User: The target is human adapter SH3BGRL.
Target sequence: VIRVYIASSSGSTAIKKKQQDVLGFLEANKIGFEEKDIAANEENRKWMRENVPENSRPATGYPLPPQIFNESQYRGDYDAFFEARENNAVYAFLGLTAPPGSKEAEVQAKQQA
Starting antibody Fv: VH: EVQLVESGAEVKKPGSSVKVSCKASGGTFSSYAISWVRQAPGQGPEWMGGIIPILGIAKYAPKFQGRVTITADDFAGTVYMELSSLRSEDTAMYYCARDEYWGSGMDVWGKGTTVTVSS VL: QSVLTQPPSVSAAPGQKVTISCSGSSSNIGNNYVSWYQQLPGTAPKLLIYDNNKRPSGIPDRFSGSKSGTSATLGITGLQTGDEANYYCGTWDSSLSAGVVFGGGTKLTVL

Here is the predicted structure of the unmutated complex.
Amino acid sequence: VIRVYIASSSGSTAIKKKQQDVLGFLEANKIGFEEKDIAANEENRKWMRENVPENSRPATGYPLPPQIFNESQYRGDYDAFFEARENNAVYAFLGLTAPPGSKEAEVQAKQQA
Amino acid sequence: EVQLVESGAEVKKPGSSVKVSCKASGGTFSSYAISWVRQAPGQGPEWMGGIIPILGIAKYAPKFQGRVTITADDFAGTVYMELSSLRSEDTAMYYCARDEYWGSGMDVWGKGTTVTVSS
Amino acid sequence: QSVLTQPPSVSAAPGQKVTISCSGSSSNIGNNYVSWYQQLPGTAPKLLIYDNNKRPSGIPDRFSGSKSGTSATLGITGLQTGDEANYYCGTWDSSLSAGVVFGGGTKLTVL
């Protein structure tokens, strides 16, 4: 199950938009996911802090939402998601198999060849 | 290197309010929490509450709920703490401190500012 | 009365070792990260230990932290006269009175 950590109370327009872009993409592609709201639940914030890898943290400060996991395995932040989408590699980024016949499945076949 | 600077010392009368500011210098608050901690003479530190400005999350110690308001101006890099209905036991040194997660380690502290409540 | 209990004072000679205990409950120390602070007279508290047992840059390794069950311990070896200070533990308390809590403090005297 894909888990997306978000902050529902964020006053940042940029964070709100990034969260919507990730969730909207998952919904449009019928990818099952759970939202984990770090503003509503202290345990979600604690867990996110503990499970975003040190080498994936920003140079300063705490990792900001959205943060994307497959179960407990860290996949990346918005920038990583955006990069994957631009390269037709979102399913691989999520640790999922691309649907047969999709552009992503075709791109993966060419790159492996 | 980030430094935190509180506004200047204040002398207040009982029943009034005080608003103390905390400004980041040499950096920004980024994703950190800013906590307000006070310390009365001869006493240990006491957490009043805190805010994570970019996330819009504020928390208050139950003892101060209803009397304290913590806000942020992220553009100015400033956090404010307002304590209302002042009493003599509110006389203390007030600190702002940077924390990554509640109580896990406040790694940057301001020098503190004194609030004195007297008639 | 502090939620976190520390001995009010400890003392030892230069070069010796001391430990300072911090006793709490499952709602605080048991399930949350513990921090330790040194406060020299007339100064703000200074972080010594974060996340139970980690030292910030610039804190010598003669300061150590540990946690077992609902208790945490600060260890100081090779005592110096400059270590004479008040020491506080801190953590999150997730009970109905949720918030950051500090211990009442321990005064370390170096004889």

Advisor: All structures and binding outcomes here are computed predictions, not measurements.

User: I number each chain sequentially, with H: for heavy, L: for light and no prefix for the target. What does L:Ser97Asn/L:Gly99Tyr do? Neither original CDR-L3 residue has a steady target contact.

Advisor: Predicted affinity is essentially unchanged, so the starting sequence remains the working design. Neither new side chain engages the target, which probably explains the indifference despite small contact shifts elsewhere.

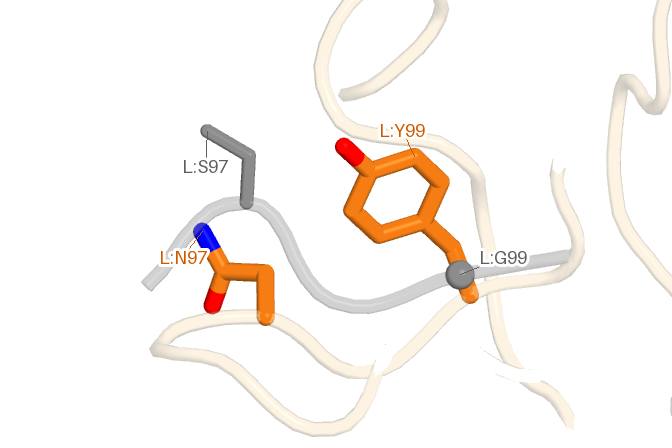
L:Ser97Asn/L:Gly99Tyr, with the old binder overlaid on the new pose, old side chains gray, new ones orange, and no target residue (otherwise blue) close enough to draw. Only one of the repeated predictions is pictured each time, with dashes for its possible hydrogen bonds; the discussion ignores those that don't recur across predictions.

User: What about H:Glu100Asp/H:Met106Phe/H:Val108Tyr in CDR-H3? H:Glu100 forms a salt bridge with Arg49 and rests against Tyr62; the other two have no stable contacts.

Advisor: This variant probably ranks lower and is not kept. H:Asp100 only grazes Arg49 and Tyr62, and H:Ser31 loses Tyr62 and Leu64, although contacts with Thr60 appear. Aspartate may be too short to reach as glutamate does, but its effect is not isolated.

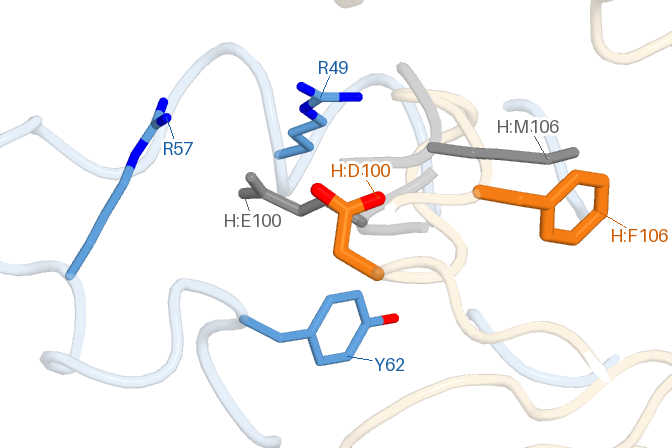
H:Glu100Asp/H:Met106Phe with target Arg49, Arg57 and Tyr62.

User: And L:Ser94Arg? This CDR-L3 serine makes no lasting contact with the target.

Advisor: Predicted affinity falls sharply, so the serine stays. No reliable pose emerges, leaving no contacts to explain the loss. Even a position without a steady contact can be sensitive to substitution.

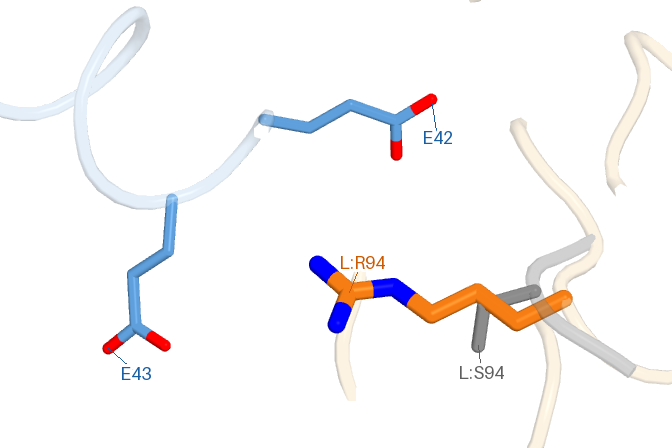
L:Ser94Arg with target Glu42 and Glu43, the old binder overlaid on the new pose.

User: In CDR-L1, L:Asn32 just brushes Lys46. How does L:Asn32Asp fare?

Advisor: Predicted affinity increases slightly, and this becomes the working design. L:Asp32 forms a salt bridge with Lys46. The gain likely comes from adding a complementary charge while keeping almost the same side-chain size.

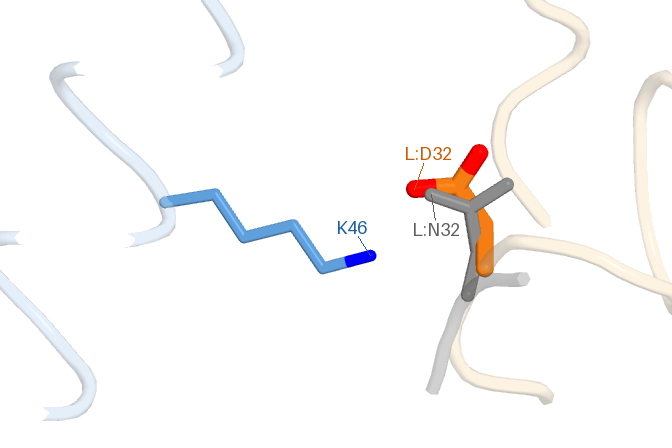
L:Asn32Asp with target Lys46.

User: What happens with H:Trp102Tyr/L:Asp32Asn? The CDR-H3 tryptophan lightly touches Glu42 and Arg45, and the aspartate pairs with Lys46.

Advisor: The pair is predicted to destabilize the complex greatly and is dropped. The pose is too uncertain to read. Because the difference between asparagine and aspartate alone is slight, losing the large tryptophan ring is the likelier main cause.

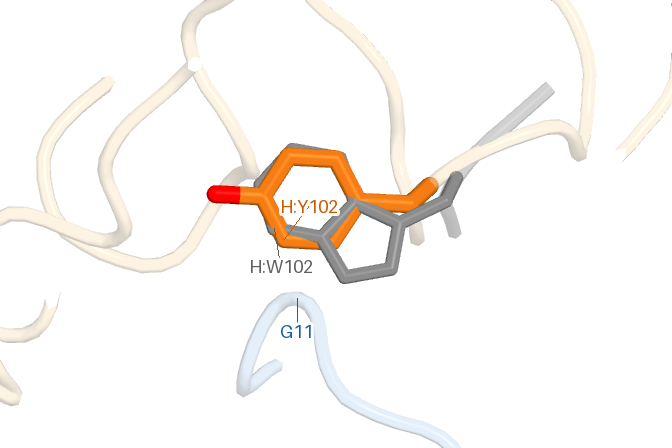
H:Trp102Tyr with target Gly11, the old binder overlaid on the new pose.

User: Consider H:Ser31Leu/H:Leu55His/H:Ile57Lys/H:Glu100Trp. In CDR-H1, H:Ser31 hydrogen-bonds to the Tyr62 backbone and touches Leu64. In CDR-H2, H:Leu55 lies against Pro65 and bonds through its backbone to Ser9 and Ser10, while H:Ile57 meets Ala39. H:Glu100 contacts Arg49 and Tyr62.

Advisor: This variant ranks far lower and is discarded. It has no dependable pose. Making two hydrophobic contacts polar while removing a hydroxyl and a salt bridge plausibly disrupts too much, though no single substitution can be blamed.

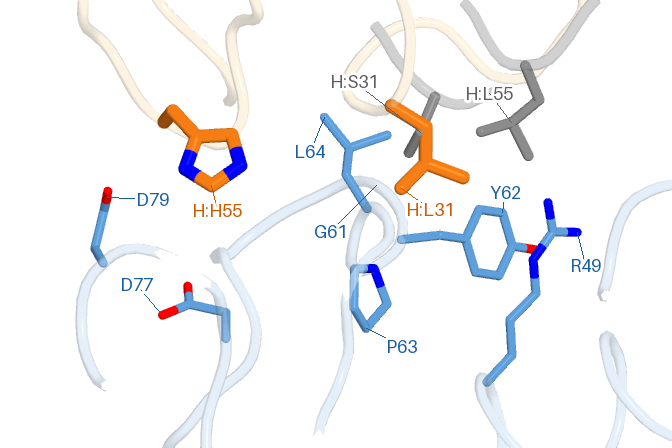
H:Ser31Leu/H:Leu55His with target residues including Arg49, Gly61, Tyr62 and Leu64.

User: How about H:Gly50Glu/L:Asp32Asn? The CDR-H2 glycine has no steady contact, and the aspartate bridges to Lys46.

Advisor: Predicted affinity holds about level, and the working design is unchanged. H:Glu50 only skims Arg45, the Lys46 salt bridge disappears, and H:Ser31 loses Tyr62. New packing of H:Leu55 against Ile38 and H:Trp102 against Tyr62 may offset those losses.

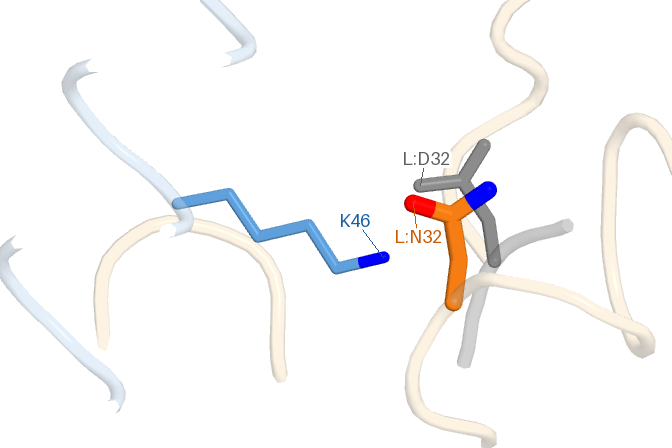
L:Asp32Asn with target Lys46.

User: What of H:Ser31Asn/H:Gly50Trp/H:Lys59Asn/H:Gly103Asp/L:Asp32Asn? H:Ser31 contacts Tyr62 and Leu64, H:Lys59 in CDR-H2 leans on Glu42, and L:Asp32 pairs with Lys46. Neither glycine engages the target.

Advisor: Predicted affinity rises, and all five substitutions enter the working design. H:Asn31 hydrogen-bonds to the backbone of Thr60 and Tyr62 and sits against Gly61. In CDR-H3, H:Asp103 takes over the Arg49 salt bridge from H:Glu100, which now bonds to the Gly61 backbone. H:Trp50 grazes Arg45, H:Asn59 makes no steady contact, and the Lys46 bridge is gone. The added backbone bonds and new partner for Arg49 are plausible sources of the gain, but this variant cannot separate them.

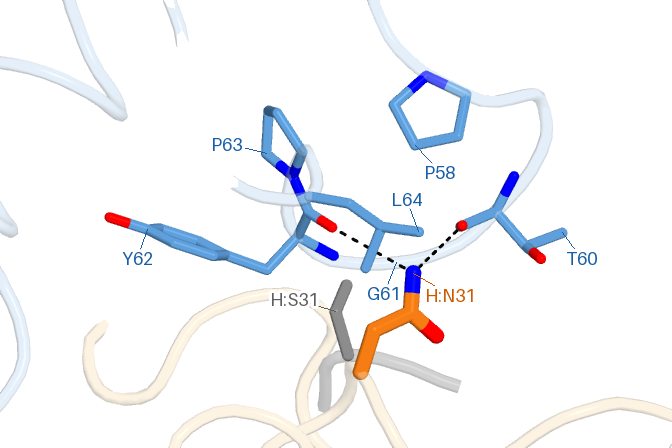
H:Ser31Asn with target Pro58, Thr60, Gly61, Tyr62, Pro63 and Leu64.

User: H:Ser104 in CDR-H3 has only a glancing contact with Arg49. What does H:Ser104Tyr do?

Advisor: It is predicted to diminish binding severely, so serine is retained. The tyrosine gains a hydrogen bond to Glu42, but H:Asn31 loses bonds to the Thr60 and Tyr62 backbone, and H:Leu55 leaves Tyr62. Accommodating the ring may shift the binder away from that loop.

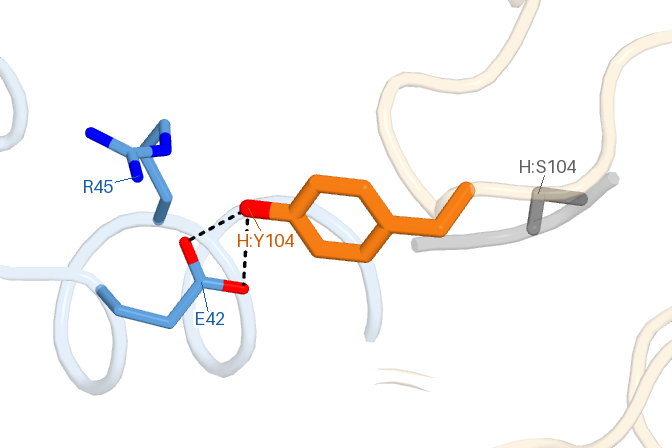
H:Ser104Tyr with target Glu42 and Arg45, the old binder overlaid on the new pose.

User: And H:Asn31Leu/H:Leu55Ile/H:Asp103Trp/H:Ser104Glu? H:Asn31 holds the loop from Thr60 to Tyr62, and H:Leu55 contacts Ser9, Ser10, Ile38, Tyr62 and Pro65. H:Asp103 pairs with Arg49, which H:Ser104 brushes.

Advisor: Predicted affinity decreases steeply, and the variant is set aside without a trustworthy pose. Leucine cannot make asparagine's side-chain hydrogen bonds, and tryptophan cannot form a salt bridge. Either could matter, as could the other two substitutions.

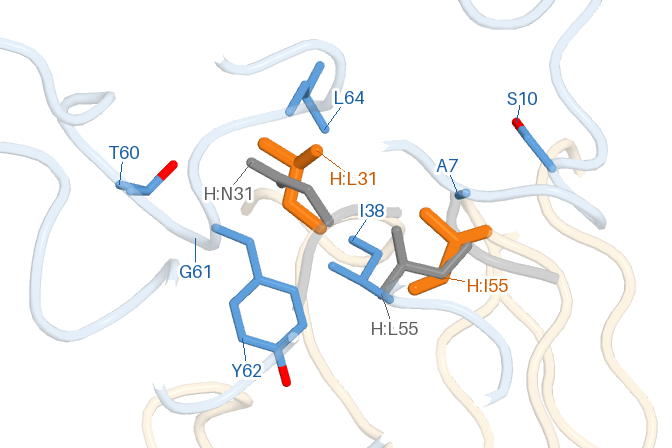
H:Asn31Leu/H:Leu55Ile with target residues including Ser10, Ile38, Thr60 and Tyr62.

User: What about H:Asp103Glu alone? The aspartate lies against Arg49 and forms a salt bridge with it.

Advisor: The variant ranks lower, so aspartate stays. Glutamate pairs with Arg45 instead, while H:Tyr101 loses its packing against Arg49 and Tyr62, and H:Trp102 loses Lys46. The extra methylene seems to redirect the charge and unsettle the neighboring aromatics.

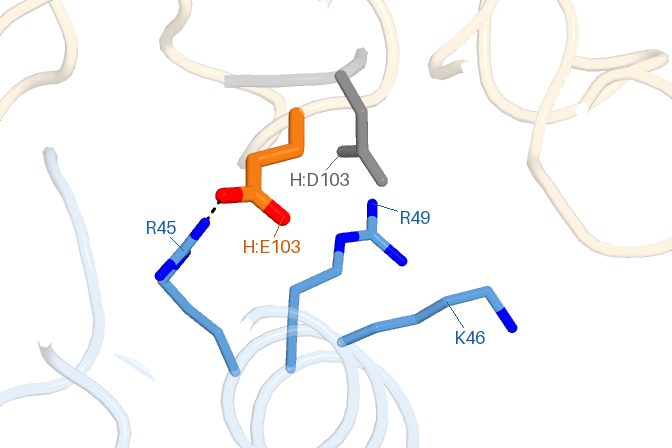
H:Asp103Glu with target Arg45, Lys46 and Arg49.

User: How does H:Ser35His/H:Ile52Phe/H:Asn59Lys/L:Asn32Gln compare? The heavy-chain residues, in CDR-H1 and CDR-H2, currently lack steady contacts, and L:Asn32 grazes Lys46.

Advisor: It is predicted to stabilize the complex slightly and becomes the working design. H:Phe52 settles against Tyr62, L:Gln32 lightly touches Glu42 and Lys46, and neither H:His35 nor H:Lys59 engages the target. A hydrogen bond from L:Ser94 to Glu42 is lost. Aromatic packing is a reasonable explanation, though the phenylalanine is not tested alone.

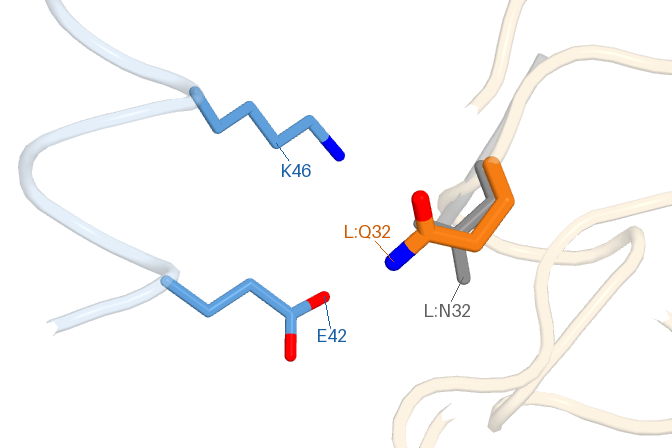
L:Asn32Gln with target Glu42 and Lys46.

User: What does H:Thr28Pro/H:Asn31Arg do in CDR-H1? The threonine has no stable contact; the asparagine bonds to the Thr60 and Tyr62 backbone and touches Gly61.

Advisor: It ranks about the same and is not adopted. H:Arg31 bonds to the Tyr62 backbone and rests on Leu64. Several contacts go, including this position's bond to Thr60, but H:Glu100 now meets Thr60 and H:Tyr101 meets Gly61, so the changes may balance.

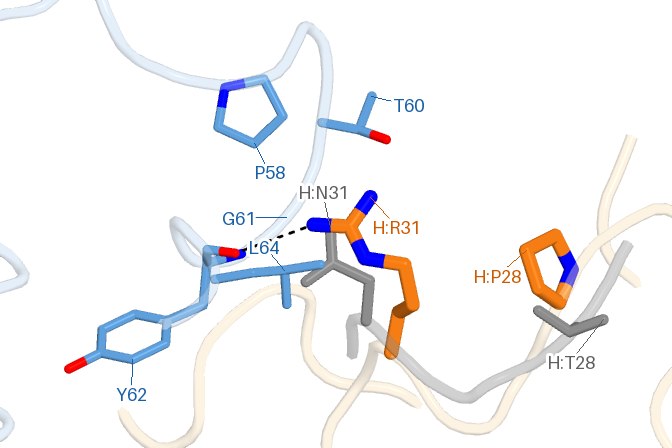
H:Thr28Pro/H:Asn31Arg with target Pro58, Thr60, Gly61, Tyr62 and Leu64.

User: L:Gln32 skims both Glu42 and Lys46. What happens with L:Gln32Glu?

Advisor: Predicted affinity falls, and glutamine is kept. Glutamate forms a salt bridge with Lys46 but also brings its negative charge close to Glu42, and CDR-H2 loses contacts with Ser9, Leu64 and Pro65. Repulsion may outweigh the bridge. The shorter aspartate, in an earlier working design, reaches Lys46 without that conflict.

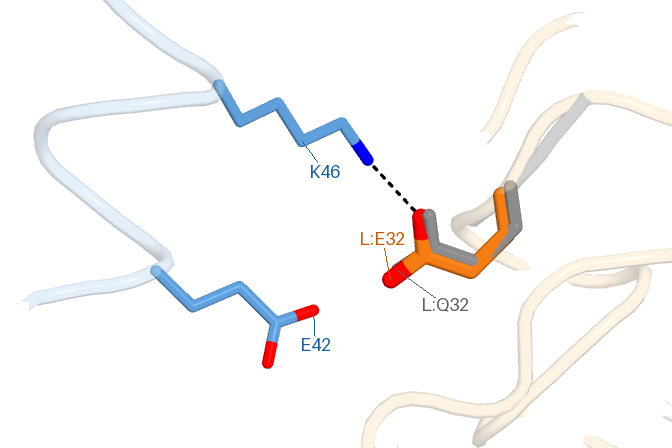
L:Gln32Glu with target Glu42 and Lys46.

User: And H:Gly27Phe/H:Ala33Val/L:Gln32Asn? Neither CDR-H1 residue contacts the target steadily, while the glutamine brushes Glu42 and Lys46.

Advisor: This combination is predicted to diminish binding and is not carried forward. H:Phe27 and H:Val33 gain no steady contacts, and L:Asn32 only grazes Lys46. H:Ile54 loses Leu64, H:Gly56 loses Ser9, and L:Tyr33 loses Arg49. Added bulk may displace neighboring loops, but the contacts do not identify a cause.

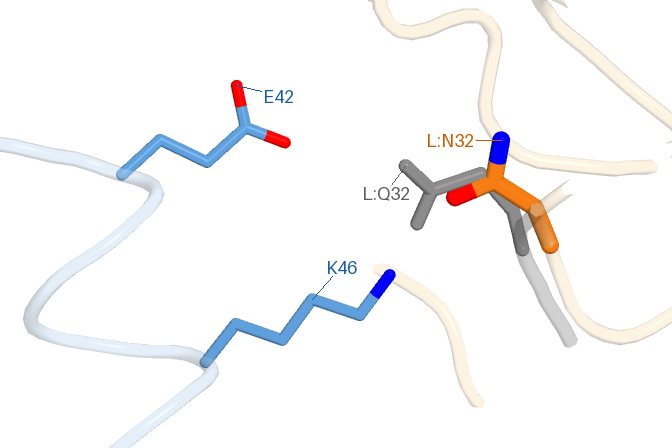
L:Gln32Asn with target Glu42 and Lys46.

User: Which design ranks highest overall?

Advisor: The working design with H:Ser31Asn/H:Ser35His/H:Gly50Trp/H:Ile52Phe/H:Gly103Asp/L:Asn32Gln. It ranks far higher than the start, and its interface is predicted with moderate confidence.
Final sequence: VH: EVQLVESGAEVKKPGSSVKVSCKASGGTFSNYAIHWVRQAPGQGPEWMGWIFPILGIAKYAPKFQGRVTITADDFAGTVYMELSSLRSEDTAMYYCARDEYWDSGMDVWGKGTTVTVSS VL: QSVLTQPPSVSAAPGQKVTISCSGSSSNIGNQYVSWYQQLPGTAPKLLIYDNNKRPSGIPDRFSGSKSGTSATLGITGLQTGDEANYYCGTWDSSLSAGVVFGGGTKLTVL

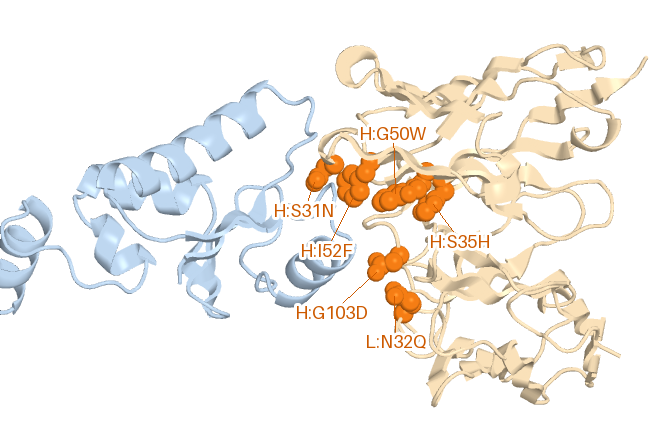
The whole final complex, with the target pale blue, the binder pale orange and side chains that differ from the start as orange spheres.

User: What does this target want from a binder?

Advisor: Along the target helix, the predictions favor well-placed acids and aromatics. H:Asp103 and L:Asp51 pair with Arg49, while H:Trp50, H:Tyr101 and H:Trp102 together cover Arg45, Lys46 and Arg49. L:Trp92 and L:Tyr33 hydrogen-bond to Glu42 and Glu50, respectively.

At the loop around Tyr62, they favor side chains that can bond to the backbone, such as H:Asn31 and H:Glu100, with H:Phe52 against the tyrosine. Hydrophobic H:Ile54, H:Leu55 and H:Ile57 cover Ile15, Ile38, Ala39, Leu64 and Pro65, while the CDR-H2 backbone bonds to Ser9 and Ser10.

They disfavor glutamate at H:103 or L:32, tyrosine at H:104, arginine at L:94 and probably tyrosine in place of H:Trp102. In these models, a new salt bridge or hydrogen bond is often a poor trade when existing packing is lost with it.